The target was a leucine-rich repeat domain-containing protein from Microscillaceae.

Target sequence: MTNLTALDLFENQLESIPPEIGKLTKLTNLDLGNNQITHIPSSLKGLTQLKLLNLFMNPISKEEIARVEAMFPHCIVVYE

Starting nanobody, numbered sequentially along the chain: QVQLQESGGGLVQAGGSLRLSCAASGSLSEEKVEGWYRQAPGKQRELVAAILNGTRGIYANSVKGRFTISRDNAANTVYLQMNSLKPEDTAVYYCNVHSFDEDDDPAKYWGQGTQVTVSS

In silico complex, binder last:
């Protein structure tokens, strides 16, 4: 049985994140780098095991990044 | 505590190459982001390149195709190979490690910086 611990969506031209990703509660790594994302859905709070979140090269405001870091206080968030 | 030792900066003519090295001492978690930032006079510090968990290299658009980041696991050292250098690449380059401390909190570690100057 395969448990999904990593999801790689790097360079996928995403403008939004499906809220259903928040249901992948075993994720430790989420790569959303180099997309067109501006907002991180609150449903991603369900990723309680997340250790690395790559948001580099997305048009995300500093205010939104602060909200994301507060959502994941034990996660490395890459954004600039 | 993690300490970072940078080397390899200097003066080079446009079109030339330099290789930066960053050796880490101390314990690093398996989850980590290691890389290079740069800051030119009058500009904000920007991410140049990083390795995510020792596997994926990510690059700023301005350096893609010219710079390559790599890691020597045995030496616990990260390299930045900079080819086809341009005057616009002139900056202080900082090694950075984003890792977890002993309390499992995210922590950033920085080198002192090394000057790269590209003359026309």
């Amino acid at each position: 049985m395969t448990n999904l611990t990593a999801l790689d969506l790097f360079e996928n031209q995403l403008e939004s994140i499906p809220p259903e990703i928040g249901k992948l509660t075993k994720l430790t790594n989420l790569d959303l780098g180099n997309n067109q994302i501006t907002h991180i859905p609150s449903s991603l709070k369900g990723l309680t095991q997340l250790k690395l979140l790559n948001l580099f090269m997305n048009p995300i405001s500093k205010e939104e990044i602060a909200r994301v870091e507060a959502m994941f206080p034990h996660c490395i968030v890459v954004y600039e | 505590q993690v300490q970072l030792q940078e080397s390899g900066g200097g003066l080079v003519q446009a079109g030339g190459s330099l290789r930066l090295s960053c050796a880490a001492s101390g314990s690093l978690s398996e989850e980590k982001v290691e890389g290079w930032y740069r800051q030119a006079p009058g500009k904000q510090r920007e991410l140049v390149a990083a390795i995510l968990n020792g596997t994926r290299g990510i690059y700023a658009n301005s350096v893609k195709g010219r710079f390559t980041i790599s890691r020597d696991n045995a030496a616990n050292t990260v390299y930045l190979q900079m080819n086809s250098l341009k005057p616009e690449d002139t900056a202080v380059y900082y090694c950075n490690v984003h890792s977890f401390d002993e309390d499992d909190d995210p922590a950033k570690y920085w080198g002192q910086g090394t000057q790269v100057t590209v003359s026309s």

All structures and effects on binding are a prediction model's presumably reasonable guesses, and none was measured.

The first variant, L52→S + F100→W + P106→I, was a far poorer predicted binder than the starting nanobody. In the parent sequence, L52 of CDR2 lay against target N54, while F100 and P106 of CDR3 together covered target K51 and P73 to I76. The variant could not be placed reliably on the target, so the responsible change was unclear.

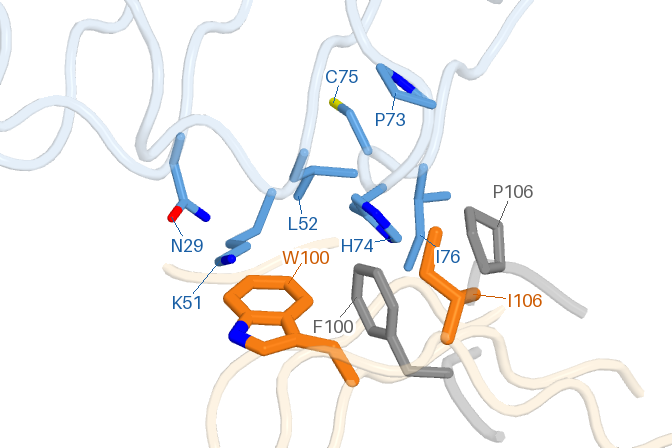
F100→W and P106→I near target K51 and P73 to I76, with old side chains in gray, new ones in orange and target residues in blue. Throughout, dashed lines are the polar contacts of just the one model drawn; the description keeps to bonds found in a majority of the models.

I58→V + D104→L left predicted affinity about the same. The smaller valine in CDR2 still reached target F10 and F56, an aromatic pair suited to a nonpolar partner. In CDR3, D104 had only grazed target H74, and leucine found no lasting contact.

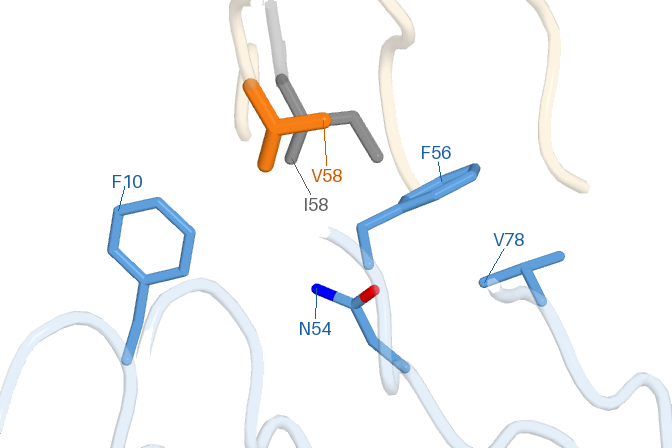
I58→V beside target F10 and F56.

E31→L + Y59→I + P106→L was likewise level by the score. Leucine replaced glutamate against target K51 from CDR1, and position 59 of CDR2 remained peripheral. L106 kept target H74 and C75 while trading P73 for I76, and binder D104 formed a salt bridge with target K51, without net benefit.

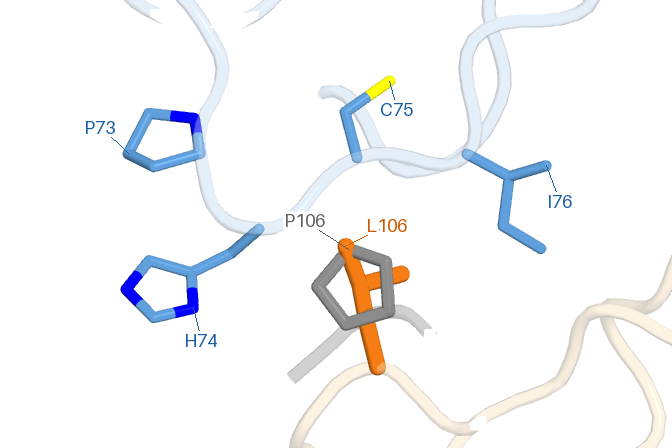
P106→L beside target P73 to I76.

L52→V + S99→Q + F100→W was expected to reduce affinity. Valine exchanged target N54 for target L52, and CDR3 position 99 still only brushed target I76. Tryptophan hydrogen-bonded to the backbone of target H74 but no longer packed against H74 or C75, and binder E31 lost target K51. Either a shortened residue 52 or an enlarged residue 100 may have fitted less well.

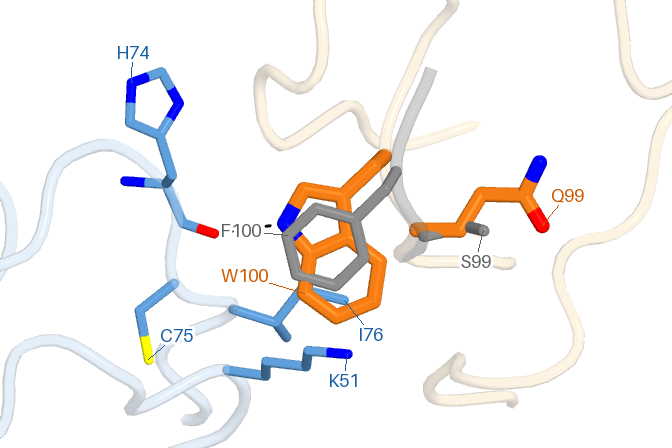
F100→W and S99→Q near target K51, H74 and I76.

No appreciable effect was predicted for E31→D + D104→R + P106→H. The binder's new aspartate added a salt bridge to the packing on target K51, whereas R104 merely skimmed the surface nearby. H106 lay on target H74 to I76 and hydrogen-bonded to the P73 backbone. The new polar bonds may have done little more than repay the cost of displacing water.

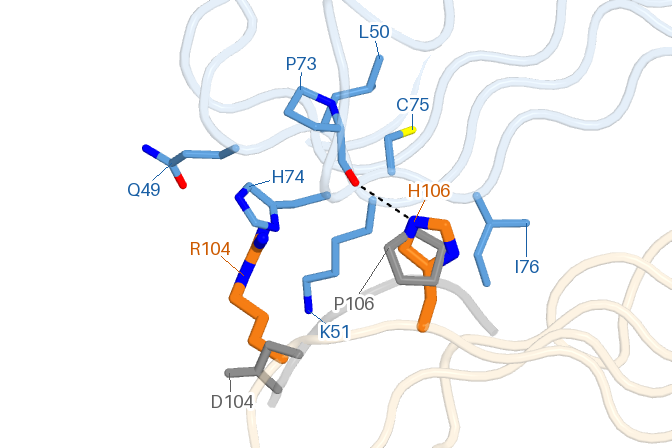
P106→H and D104→R near target K51 and P73 to I76.

L52→I + I58→H + D104→Y was a comparable predicted binder to the parent sequence. Isoleucine extended the contact at position 52 from target N54 to target L52 and F56. H58 kept the target's aromatic pair and added a hydrogen bond to N54, while Y104 stayed marginal. Possibly offsetting these gains, binder V33 lost target L52 and binder N61 lost target M57.

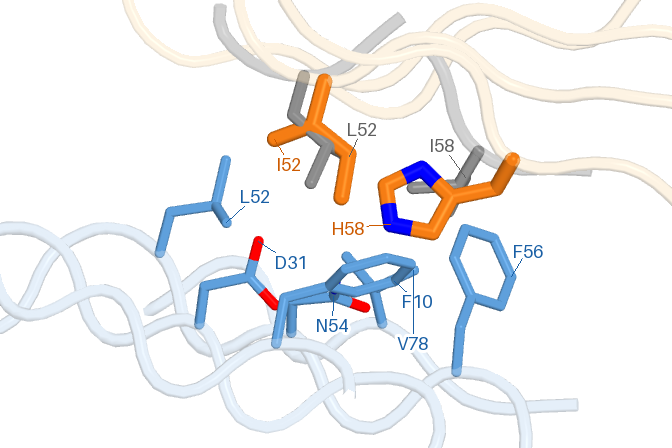
I58→H and L52→I near target F10, L52, N54 and F56.

E30→D + D104→G + D105→Y was expected to enhance affinity and became the parent sequence. Position 30 in CDR1 had no persistent contact in either form. In CDR3, the hydrogen bond from D105 to target H74 gave way to tyrosine packing, and the backbone of G104 now bonded to that histidine. An aromatic ring is a natural partner for imidazole, and removing two carboxylates may have eased the loop's approach, although no change was tested alone.

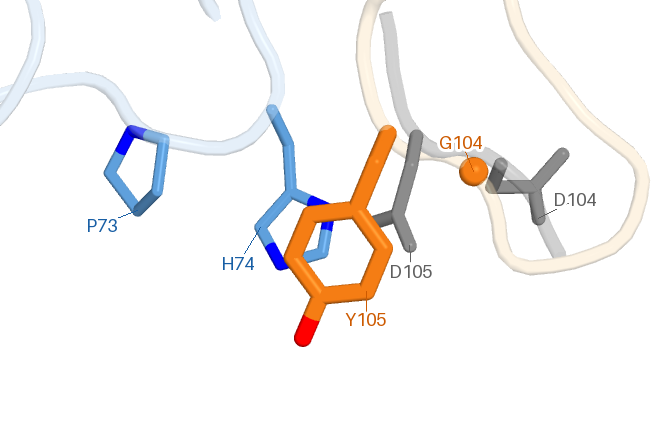
D105→Y and D104→G beside target P73 and H74.

Against this new parent sequence, N53→D + D103→N was expected neither to help nor to hurt. CDR2 position 53 only brushed target N29 and L52, and CDR3 position 103 only brushed target H74, both before and after. Swapping amide and acid at such loose contacts apparently mattered little.

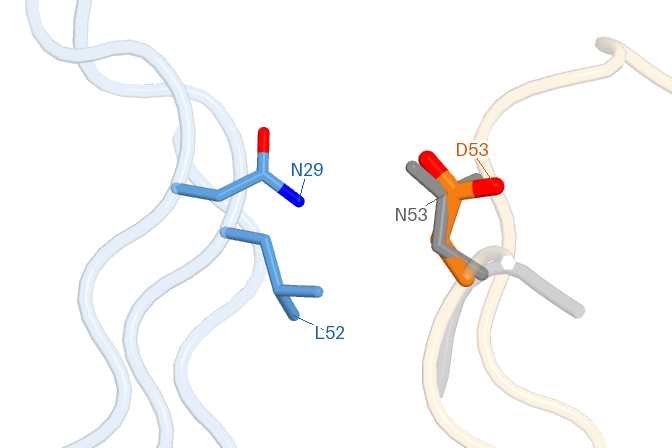
N53→D beside target N29 and L52.

L52→G + N53→R + P106→L was markedly inferior by the score. No dependable binding mode emerged. Since L106 had been tolerated in an earlier background, suspicion fell on CDR2, where glycine removed the side chain resting on target N54 and arginine introduced a long, charged neighbor.

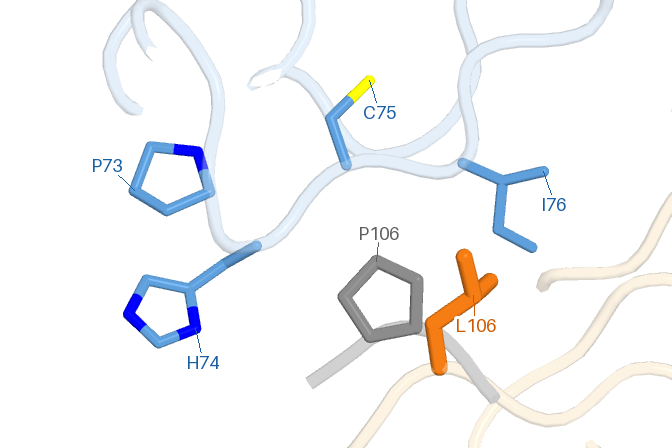
P106→L near target P73 to I76.

A large loss of affinity was predicted for I58→F + D103→S + K108→D. Phenylalanine kept target F10 and F56 and additionally reached N54 and V78, while CDR3 positions 103 and 108 lost their faint contacts with target H74 and Y79. The contacts did not explain the loss, though the larger ring or the charge reversal at 108 could have been responsible.

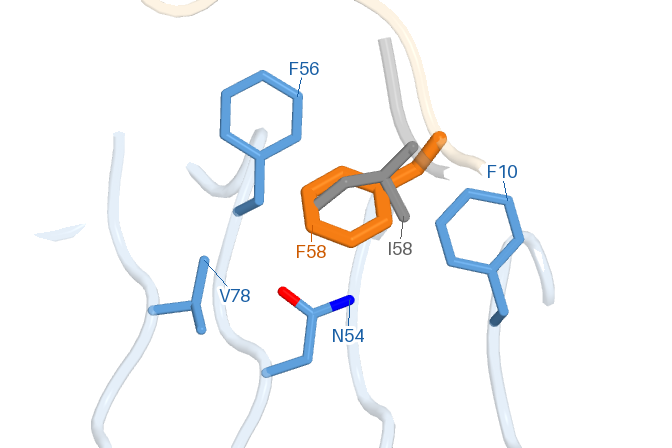
I58→F among target F10, N54, F56 and V78.

S99→L + G104→Y made little difference by the score. Leucine, like serine, hardly engaged target I76. Y104 added packing and a hydrogen bond with target K51 and retained the backbone bond to target H74, which therefore did not require glycine.

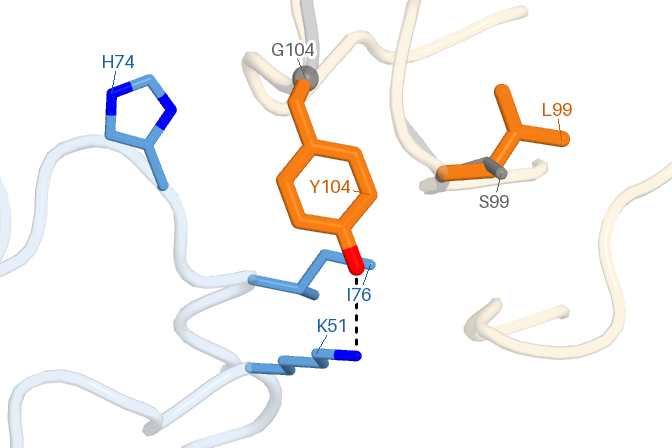
G104→Y and S99→L near target K51, H74 and I76.

Predicted affinity was also essentially unchanged with I58→L + G104→E. Leucine covered target F10 and F56 as isoleucine had, and the backbone bond from position 104 to target H74 again survived. Binder P106 picked up target P73, while framework K64 lost its salt bridge to target E11.

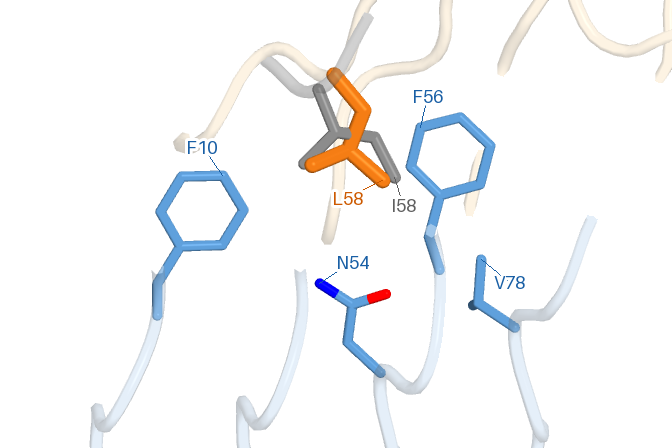
I58→L beside target F10 and F56.

K32→V + Y59→K + P106→F was expected to hurt considerably. Positions 32 in CDR1 and 59 in CDR2 remained at the margin of the interface. Proline had rested on target H74 and C75, but phenylalanine made no stable contact, and the backbone bond from binder G104 to H74 disappeared. The large ring may have displaced this part of CDR3.

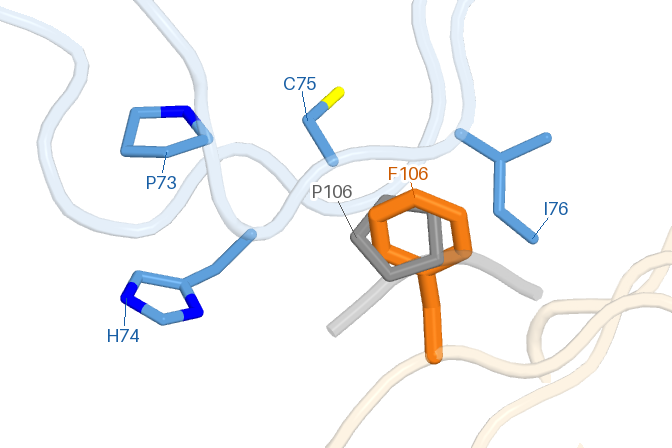
P106→F near target P73 to I76.

V33→L + P106→V gave a poorer predicted binder. In CDR1, leucine preserved the contact with target V78, while V106 slid from target H74 and C75 to C75 and I76. A new salt bridge between binder K108 and target E69 did not compensate. Lost packing on H74 was a plausible cause, but the bulkier residue 33 could not be excluded.

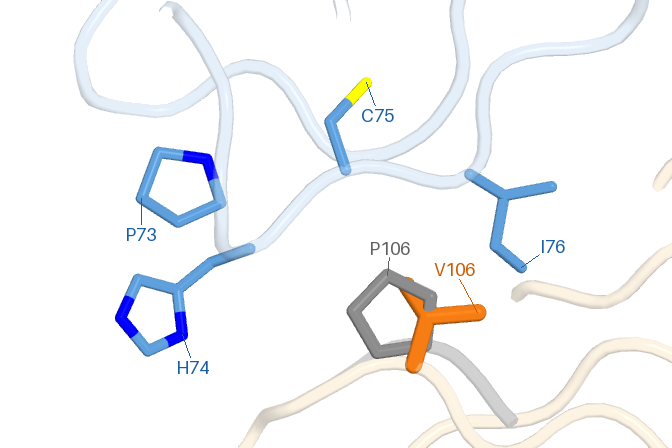
P106→V beside target H74, C75 and I76.

With R56→I + I58→W + Y105→N, affinity was expected to fall sharply. The model found no convincing arrangement of the complex. R56 in CDR2 had formed salt bridges with target D8 and D31 and leaned on target F10, and isoleucine could not supply that charge. The variant also put a very large ring at 58 and removed the tyrosine from target H74, so all three changes were suspect.

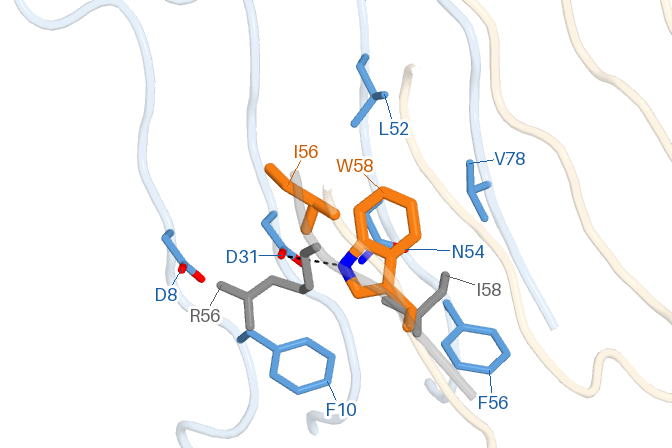
I58→W and R56→I near target D8, F10, D31 and F56.

L52→I + F100→L was superior by the score and was carried forward. Isoleucine retained target N54 and added target L52, while L100 kept target K51 and I76 but released C75. Binder E31 gained target L52, N53 hydrogen-bonded to target N29, and P106 reached target I76, although binder V33, N61 and K64 lost their contacts. The smaller residue 100 may have let the loops settle differently. I52 had appeared earlier in a neutral variant, but that variant had other changes, so the credit could not be divided.

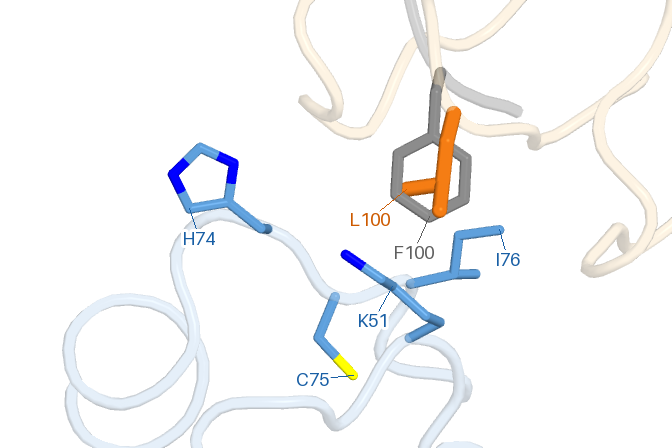
F100→L beside target K51, C75 and I76.

The best design thus carried E30→D + L52→I + F100→L + D104→G + D105→Y. It was a far better predicted binder than the starting nanobody, and its interface was modelled with confidence.

Final sequence: QVQLQESGGGLVQAGGSLRLSCAASGSLSDEKVEGWYRQAPGKQRELVAAIINGTRGIYANSVKGRFTISRDNAANTVYLQMNSLKPEDTAVYYCNVHSLDEDGYPAKYWGQGTQVTVSS

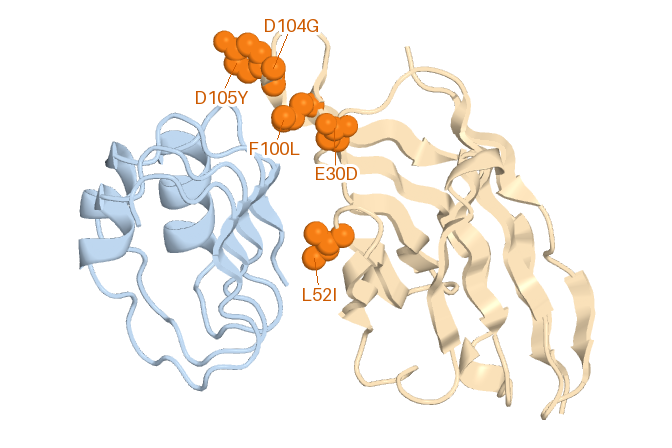
The final complex, with the target in pale blue, the binder in pale orange and side chains that differ from the start as orange spheres.

Overall, the predictions favored a binder that held the target's strands with CDR2 and the region around target H74 with CDR3. In CDR2, they favored arginine at 56 facing target D8 and D31, isoleucine at 52 over target L52 and N54, and a medium-sized residue at 58 against target F56, with N53 bonding to target N29. In CDR3, they favored leucine at 100 on target K51 and I76, tyrosine at 105 on target H74, and proline at 106 along target H74 to I76. Position 104 contributed through its backbone and accepted varied side chains. Binder E31, L47 and H98 completed the interface on target K51 and L52, F56, and I76, respectively.

The predictions disfavored variants that shortened residue 52, removed R56, or placed phenylalanine or tryptophan at 58, tryptophan at 100, or phenylalanine, valine or isoleucine at 106. Each of these changes came with others, so the cautions remained inferences. Extra hydrogen bonds and salt bridges repeatedly brought no predicted gain, which suggested that a good fit of moderately sized side chains mattered more than additional contacts.